# Exploring a nanobody interface with an MPN domain-containing protein

The target was an MPN domain-containing protein from Gammaproteobacteria, and the sequence used may represent one domain of it.

Target sequence: MIKLNTKWNPALLDTQHKLISLEKLFMGSISSVMVYPAVVARNALILNASAVIYFHNHPSGSPNPSHADRVITKRLVSALDIFEIRSLDHLIIAKGIVTSFAEQGLI

Starting nanobody: QVQLQESGGGLVQAGGSLRLSCAASGTIGYIVIMGWYRQAPGKERELVAGITRAGRTVYADSVKGRFTISRDNAKNTVYLQMNSLKPEDTAVYYCAVLLIILDEDVEIYQYWGQGTQVTVSS

Predicted complex (target, then binder):
Amino acid sequence: MIKLNTKWNPALLDTQHKLISLEKLFMGSISSVMVYPAVVARNALILNASAVIYFHNHPSGSPNPSHADRVITKRLVSALDIFEIRSLDHLIIAKGIVTSFAEQGLI
Amino acid sequence: QVQLQESGGGLVQAGGSLRLSCAASGTIGYIVIMGWYRQAPGKERELVAGITRAGRTVYADSVKGRFTISRDNAKNTVYLQMNSLKPEDTAVYYCAVLLIILDEDVEIYQYWGQGTQVTVSS
């Protein structure tokens, strides 16, 4: 049983912004997770998604986007843009607090 | 459990305007996206406009420039200002929300309102 590990879950949406699925694609240690833009893009294309929302948690409880979070988010947005799949937001979840990249101008 | 209450529908002449409202209540969690959909008789339900919590919007091509979506995050309410209405805008308009509930895993849900009739006469 894995608890309090870092998880990166893209939510895939269709052209009508209806939820297709929440993909449990990446799970790492308490302090890190490897996120692969190619895997996200492949899943989005296979499921015919037109938009994506990224979710990940901070087991530490810090609500702040890290530098690494910002770097991987830019890579994900760029990768999905090639396929005209819109990245709508990236949400960090920490101790019941949700932090939005878009509200902070980071996406 | 989330409850969605739409209001503002009705009968209006072509060229007229209406403003729809939808308030969310209950066990709301975190509402990521709010949106308006419509379904005319004999047609499939289609997205009219959507808005994220940060204010990013999407519009159906048929309504761009005429309709404006907005939201008040403090009131969990979404609005649709519909200007320059045409008979083809006649439909039942549905509010919908996409929200998350924190658990061990992220859980995401979509809820729909009961709909409000908009009728545009020529």

The site centered on hydrophobic strand residues of the target, including I53, F55, L91, I93 and V98, bordered by a loop carrying Q16 to L19 and a helix carrying A102 and E103. The starting binder covered the strands mainly with CDR1 and CDR3, reached the helix with CDR2 and rested part of its framework against the loop. Numbering is sequential along each chain, with no antibody scheme applied.

All structures and outcomes here were computed, and none came from an experiment.

## 1. I33Y/D105E/Y109V

The candidate I33Y/D105E/Y109V scored above the starting design and became the running best. In CDR1, I33 had rested against target I53, whereas Y33 reached target L88 and H17, hydrogen bonding to the latter. In CDR3, position 105 lost its salt bridge to target K7, and position 109 had no stable contact in either form. The tyrosine's reach plausibly helped, although the three substitutions were not separated.

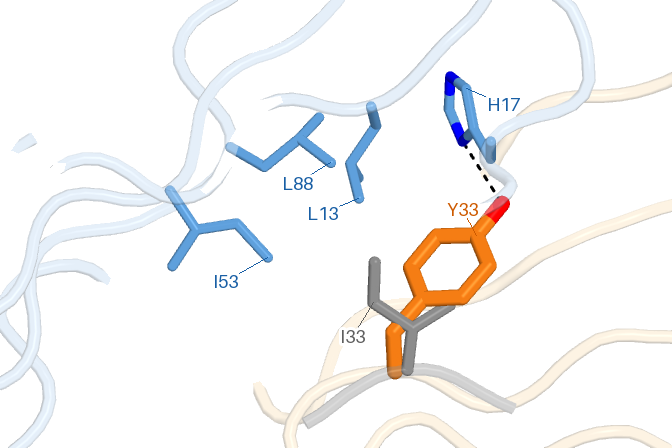
I33Y beside target L13, H17, I53 and L88, with the old side chain gray, the new one orange and target residues blue. These views use one predicted model apiece and draw its polar contacts as dashes; the text counts only contacts that most of the models share.

## 2. Y33R/V58M/L102Y

Y33R/V58M/L102Y scored below the running best. R33 only grazed target H17, losing the tyrosine's hydrogen bond and its contact with target L88. In CDR3, Y102 kept target G96 but lost I93, while M58 in CDR2 met target H17 as valine had. Thinner hydrophobic coverage may explain the decline.

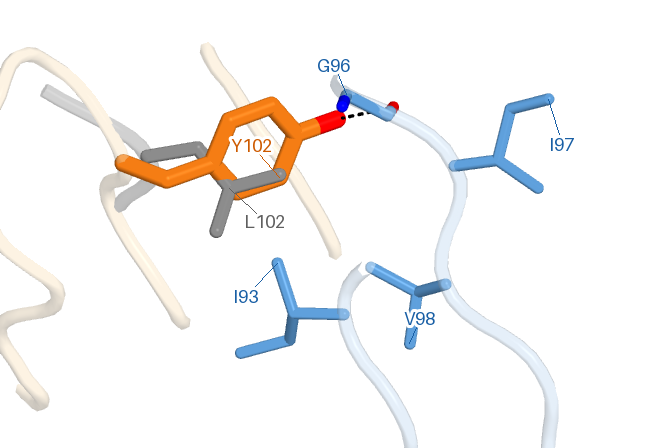
L102Y with target I93, G96, I97 and V98.

## 3. V32P/Q110P

With V32P/Q110P, the candidate scored above the running best, and both prolines were carried forward. In CDR1, P32 contacted target F55 and L91, where valine had met I53 and L91. In CDR3, P110 gave up a hydrogen bond to the backbone of target L19.

The binder shifted, and Y33 left its hydrogen bond to target H17 to lie among L13, L19 and I53. Proline restricts backbone motion, so the pair may have favored a loop shape suited to this nonpolar surface.

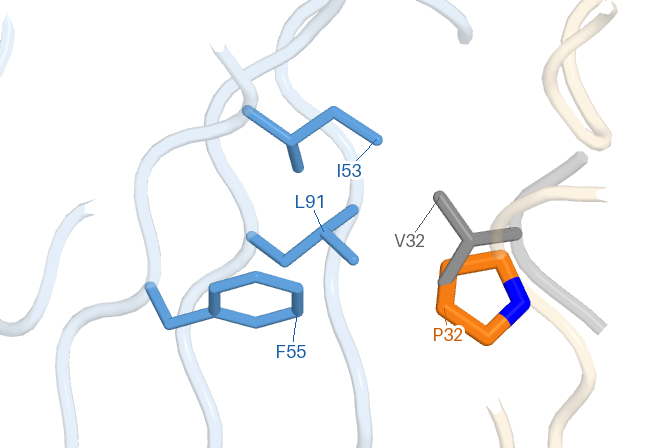
V32P near target I53, F55 and L91.

## 4. R56F/E107W/V109W

R56F/E107W/V109W scored below the running best. In CDR2, R56 had hydrogen bonded to the backbone of target S87 and L88, despite the nearby positive charge of target R86. Phenylalanine touched target L88, A102 and I107 but could not donate those bonds. Neither CDR3 tryptophan found a lasting partner, and binder P32 lost target F55 as the binder moved.

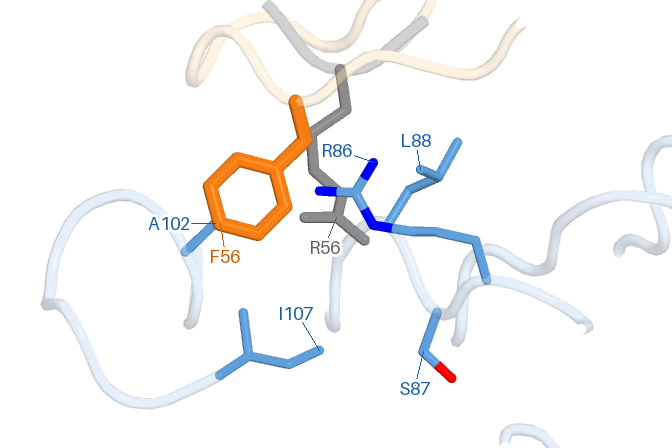
R56F among target R86, S87, L88, A102 and I107.

## 5. R56W/V106M

The pair R56W/V106M scored far below the running best. W56 merely brushed the region where arginine had bonded to the target backbone. In CDR3, M106 retained target I93 and added F55, H56 and N57, but the binder shifted and its L102 lost target V98. The larger side chains may have disturbed the surrounding fit.

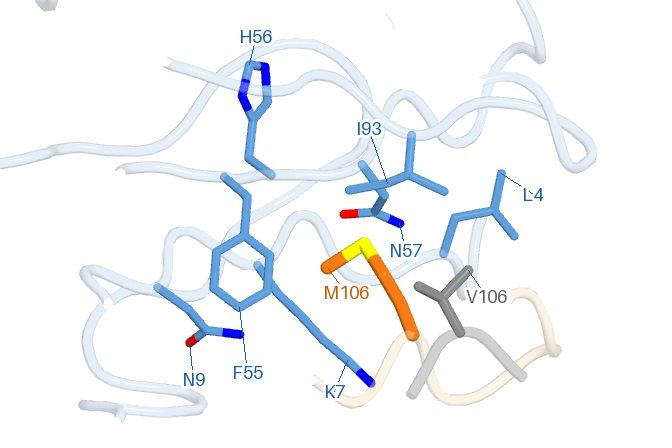
V106M with target residues including F55, H56, N57 and I93.

## 6. I100L/L102R/I108V

I100L/L102R/I108V scored about level with the running best and was not kept. Within CDR3, L100 held target I93 but lost F55 and V98, R102 lost the leucine's contacts with target G96 and V98, and V108 kept target F55 but not L22. The contacts did not explain why these losses cost so little.

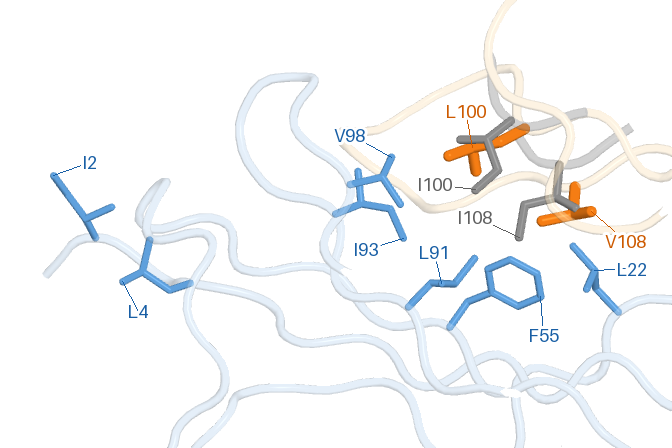
I108V and I100L near target L22, F55, L91, I93 and V98.

## 7. T57S/I100E/E105D

This candidate, T57S/I100E/E105D, scored far below the running best. I100 had sat among target F55, I93 and V98, and glutamate retained only I93. A carboxylate is costly to strip of water in such nonpolar surroundings, making it a likely contributor. S57 preserved the backbone hydrogen bond to target R86, and D105 regained the salt bridge to target K7 without rescuing the candidate.

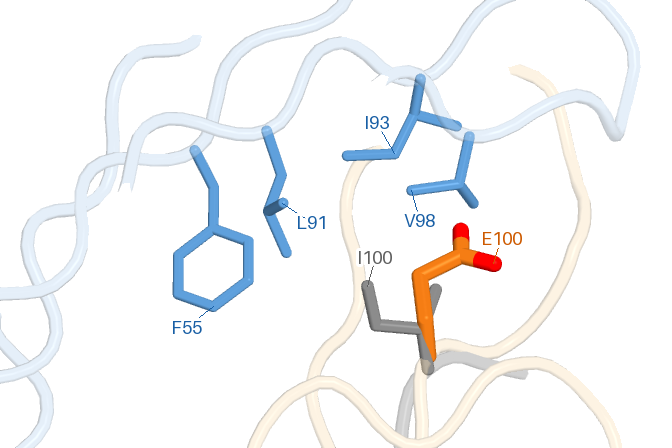
I100E beside target F55, L91, I93 and V98.

## 8. Y33S/L102F/V109K

Y33S/L102F/V109K scored far below the running best. The binder adopted a different orientation, with S33 against target L88 instead of the tyrosine's L13, L19 and I53. F102 spread across target F55, L91, I93 and V98, while K109 made no lasting contact. Removing the tyrosine may have released an anchor, though the rearrangement made individual effects hard to read.

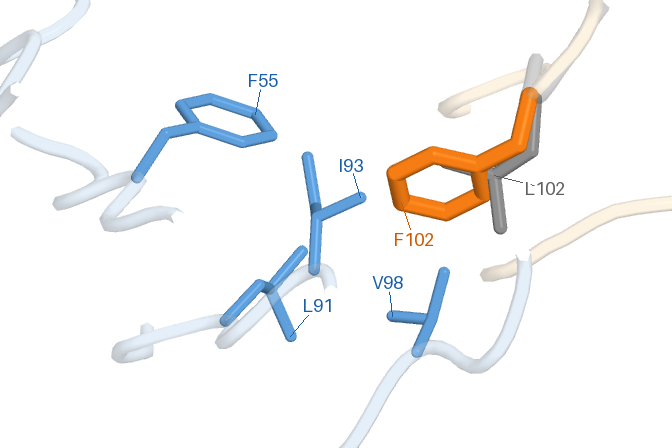
L102F with target F55, L91, I93 and V98, the old binder overlaid on the new pose.

## 9. Y33S/L98I

Combining Y33S/L98I gave a candidate that scored far below the running best. Serine only skimmed target I53, and I98 in CDR3 lost the leucine's contacts with target L19 and F55. Isoleucine branches closer to the backbone than leucine, so equal size need not mean equal reach. Together, the substitutions probably left this hydrophobic patch underfilled.

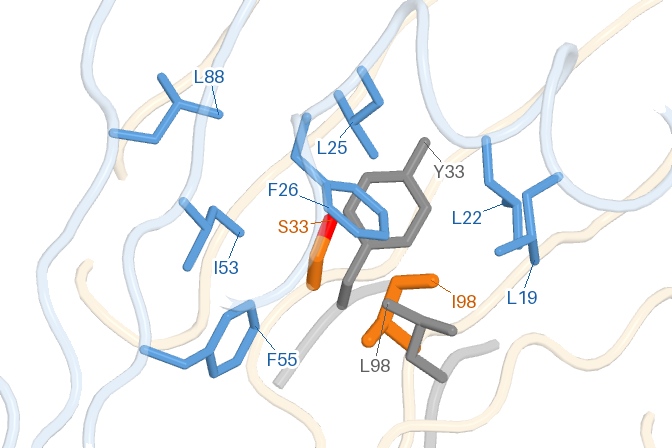
Y33S and L98I with target residues including L19, I53, F55 and L88.

## 10. Y30F/Y33L/E107S

Y30F/Y33L/E107S scored below the running best. In CDR1, F30 kept the contact with target V98, while position 107 remained without a stable partner. L33 touched target I53 but missed L13 and L19, suggesting that hydrophobicity alone did not replace the tyrosine ring. Binder R56 also traded its backbone partners, target S87 and L88, for I107.

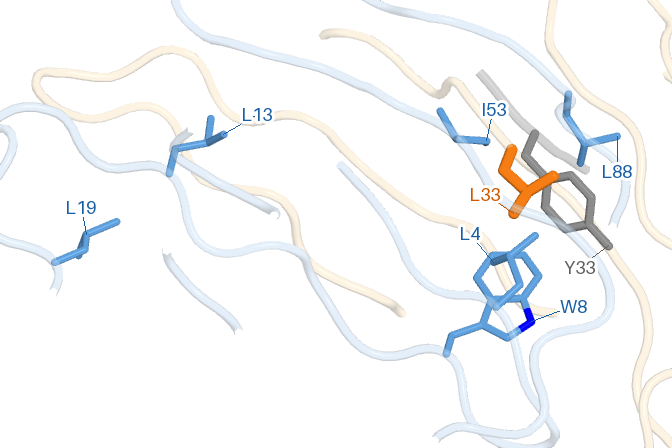
Y33L near target L4, W8, L13, L19, I53 and L88.

## 11. Y33R/A54L/R56F

The candidate carrying Y33R/A54L/R56F scored far below the running best. No reliable bound arrangement was predicted, so new contacts could not be assigned. The substitutions put a charge where Y33 had met nonpolar residues, enlarged a CDR2 alanine beside target A102 and removed the hydrogen bond donors of R56. Any of these could have contributed.

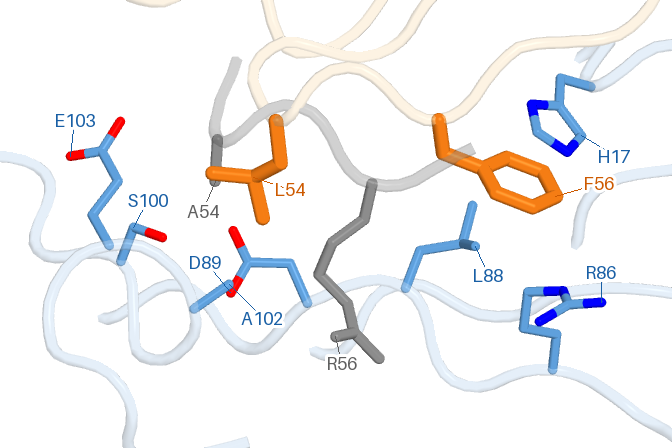
R56F and A54L with target residues including R86, L88, A102 and E103.

## 12. L98F/P110M

L98F/P110M scored far below the running best. Where leucine had fitted against target L19 and F55, F98 made only glancing contact with I20 and I53. M110 lost the proline's light touch on target L19, and the binder shifted. A poorly fitting ring or a less constrained CDR3 could account for the result.

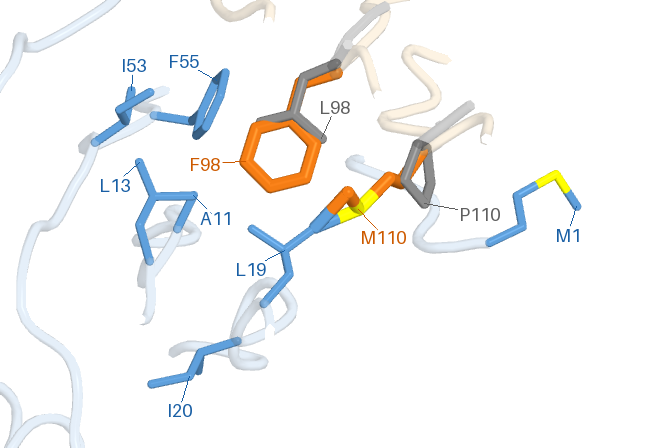
L98F and P110M near target L13, L19, I20, I53 and F55.

## 13. Y30G/T57L/E105H

With Y30G/T57L/E105H, the design scored far below the running best. Glycine removed the ring that had lain against target V98, and binder L102 lost that same partner. L57 kept its hydrogen bond to target R86, which used the binder's backbone, while H105 lost a faint contact with target K3. Reduced coverage and a more flexible CDR1 were plausible causes.

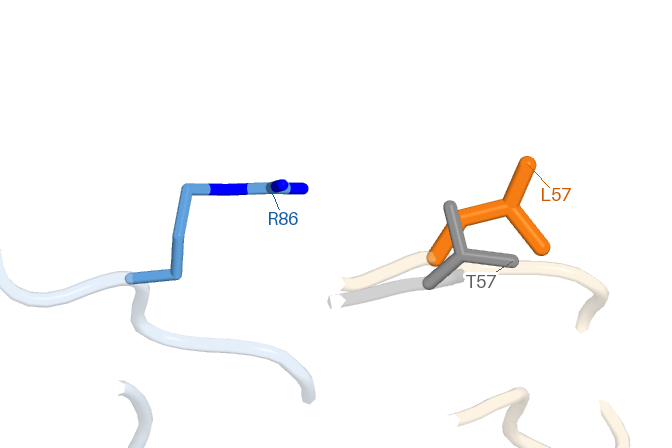
T57L beside target R86.

## 14. L98T/L102F/I108L

L98T/L102F/I108L scored far below the running best. The shorter, more polar T98 lost target L19 and F55. F102 added target I93, and L108 exchanged target L22 for A11 and L19 while keeping F55. As the binder moved, P32 lost target F55 and Y33 lost target I53, so losses at the center of the site appeared to outweigh the gains.

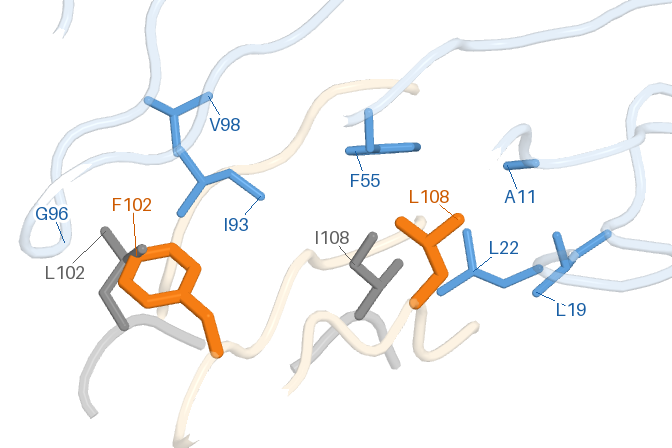
I108L and L102F with target A11, L19, L22, F55, I93, G96 and V98.

## 15. T52I/I100L

T52I/I100L scored roughly even with the running best, which stayed in place. In CDR2, I52 met target L88 as threonine had, and L100 retained target F55, I93 and V98. Together with candidate 6, this suggested that leucine was an acceptable alternative at position 100.

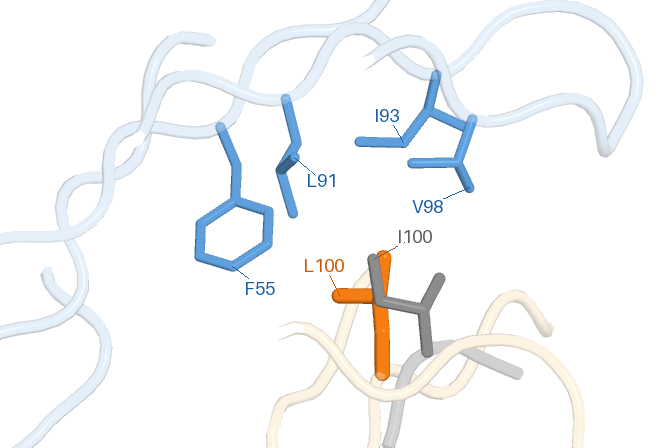
I100L among target F55, L91, I93 and V98.

## 16. A54N/I100V/L102R

The combination A54N/I100V/L102R scored far below the running best. N54 still touched target A102, but V100 lost target F55 and V98, and R102 left target G96 and V98 for a slight contact with I93. Since L102R had been tolerated in candidate 6, the shorter valine, the polar asparagine or the particular combination seemed more likely responsible.

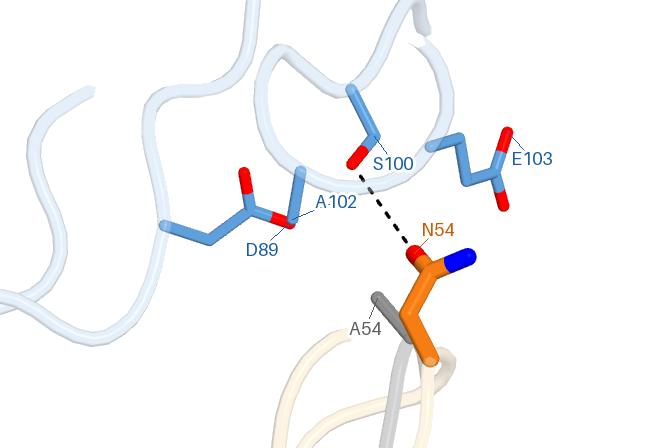
A54N near target D89, S100, A102 and E103.

## 17. I100T/V106T/I108R

I100T/V106T/I108R scored below the running best. T100 only brushed target F55 and I93, T106 lost target I93, and R108 retained target F55 but not L22. Binder E105 gained a salt bridge to target K7, which apparently did not compensate for making the hydrophobic face of CDR3 more polar.

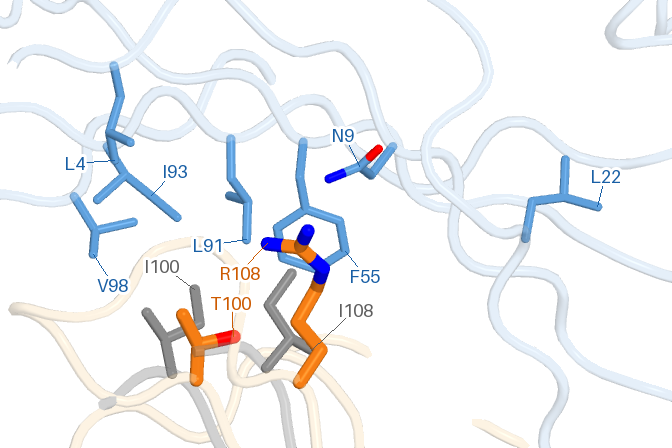
I108R and I100T with target residues including L22, F55, I93 and V98.

## 18. Y30N/V106L

The Y30N/V106L candidate scored below the running best. N30 remained against target V98, though with less nonpolar surface to offer. L106 kept target I93 and added F55 and H56, while binder L102 lost target V98 and binder V58 lost target A51. The same losses had accompanied V106M, hinting that extra bulk here disturbed the fit elsewhere.

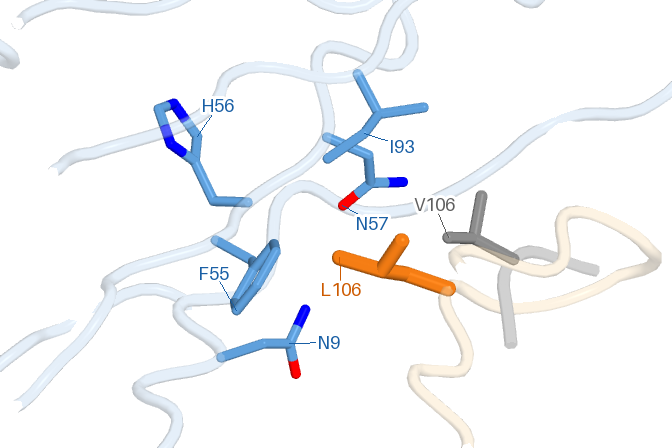
V106L with target N9, F55, H56, N57 and I93, the old binder overlaid on the new pose.

## 19. Y30M/R56Y

Y30M/R56Y scored far below the running best. M30 maintained contact with target V98. Y56 lay against target L88 and A102 and hydrogen bonded to the backbone of I107 in place of S87 and L88. Arginine's flexible reach may have suited this edge better than a ring, although losing Y30 could also have mattered.

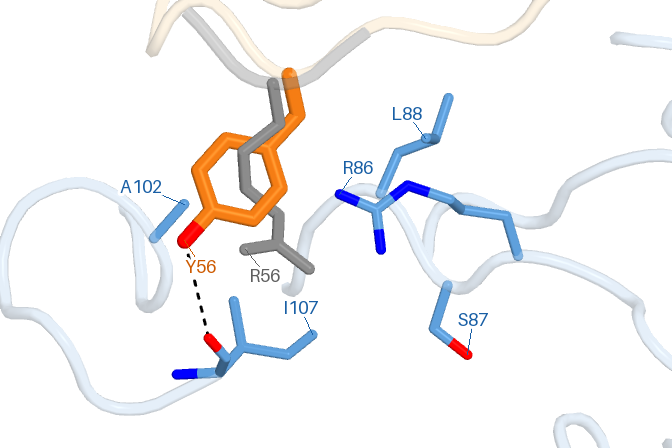
R56Y among target R86, S87, L88, A102 and I107.

## The final design

Candidate 3 was the overall best, carrying V32P/I33Y/D105E/Y109V/Q110P relative to the start. It scored far above the starting nanobody in predicted binding, and its interface was modelled with moderate confidence.

Final sequence: QVQLQESGGGLVQAGGSLRLSCAASGTIGYIPYMGWYRQAPGKERELVAGITRAGRTVYADSVKGRFTISRDNAKNTVYLQMNSLKPEDTAVYYCAVLLIILDEEVEIVPYWGQGTQVTVSS

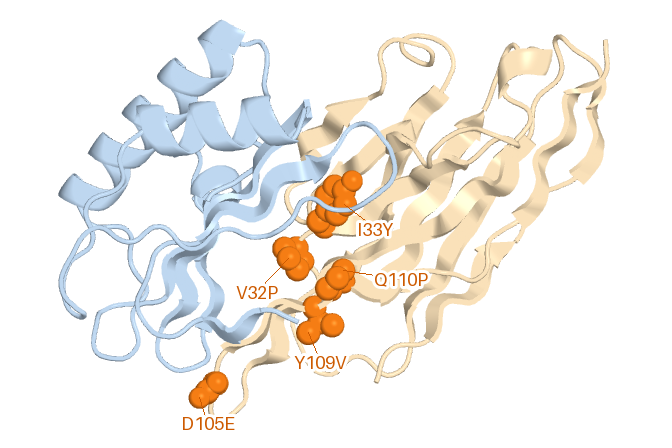
The final complex, with the target pale blue, the binder pale orange and side chains that differ from the start as orange spheres.

## What the predictions favored

The predictions favored a closely fitted hydrophobic face over the target's strands, though position-level preferences remain inferences because substitutions always came in groups. In CDR1, this meant tyrosine at 33 against target L13, L19 and I53, proline at 32 against F55 and L91, and tyrosine at 30 against V98. In CDR3, it meant leucine at 98 against target L19 and F55, isoleucine or leucine at 100, and a compact valine at 106 beside target I93. Positions 102 and 108 tolerated some change in one combination.

Around that core, the favored design kept arginine at 56 to hydrogen bond with the target backbone, and binder framework residues R45 to L47 paired backbone to backbone with target T15 to H17.

The predictions disfavored candidates that replaced Y33 or L98, put polar or shorter side chains at 100, or placed aromatic rings at 56. Neither extra contacts from bulkier residues nor a salt bridge to target K7 made up for such changes.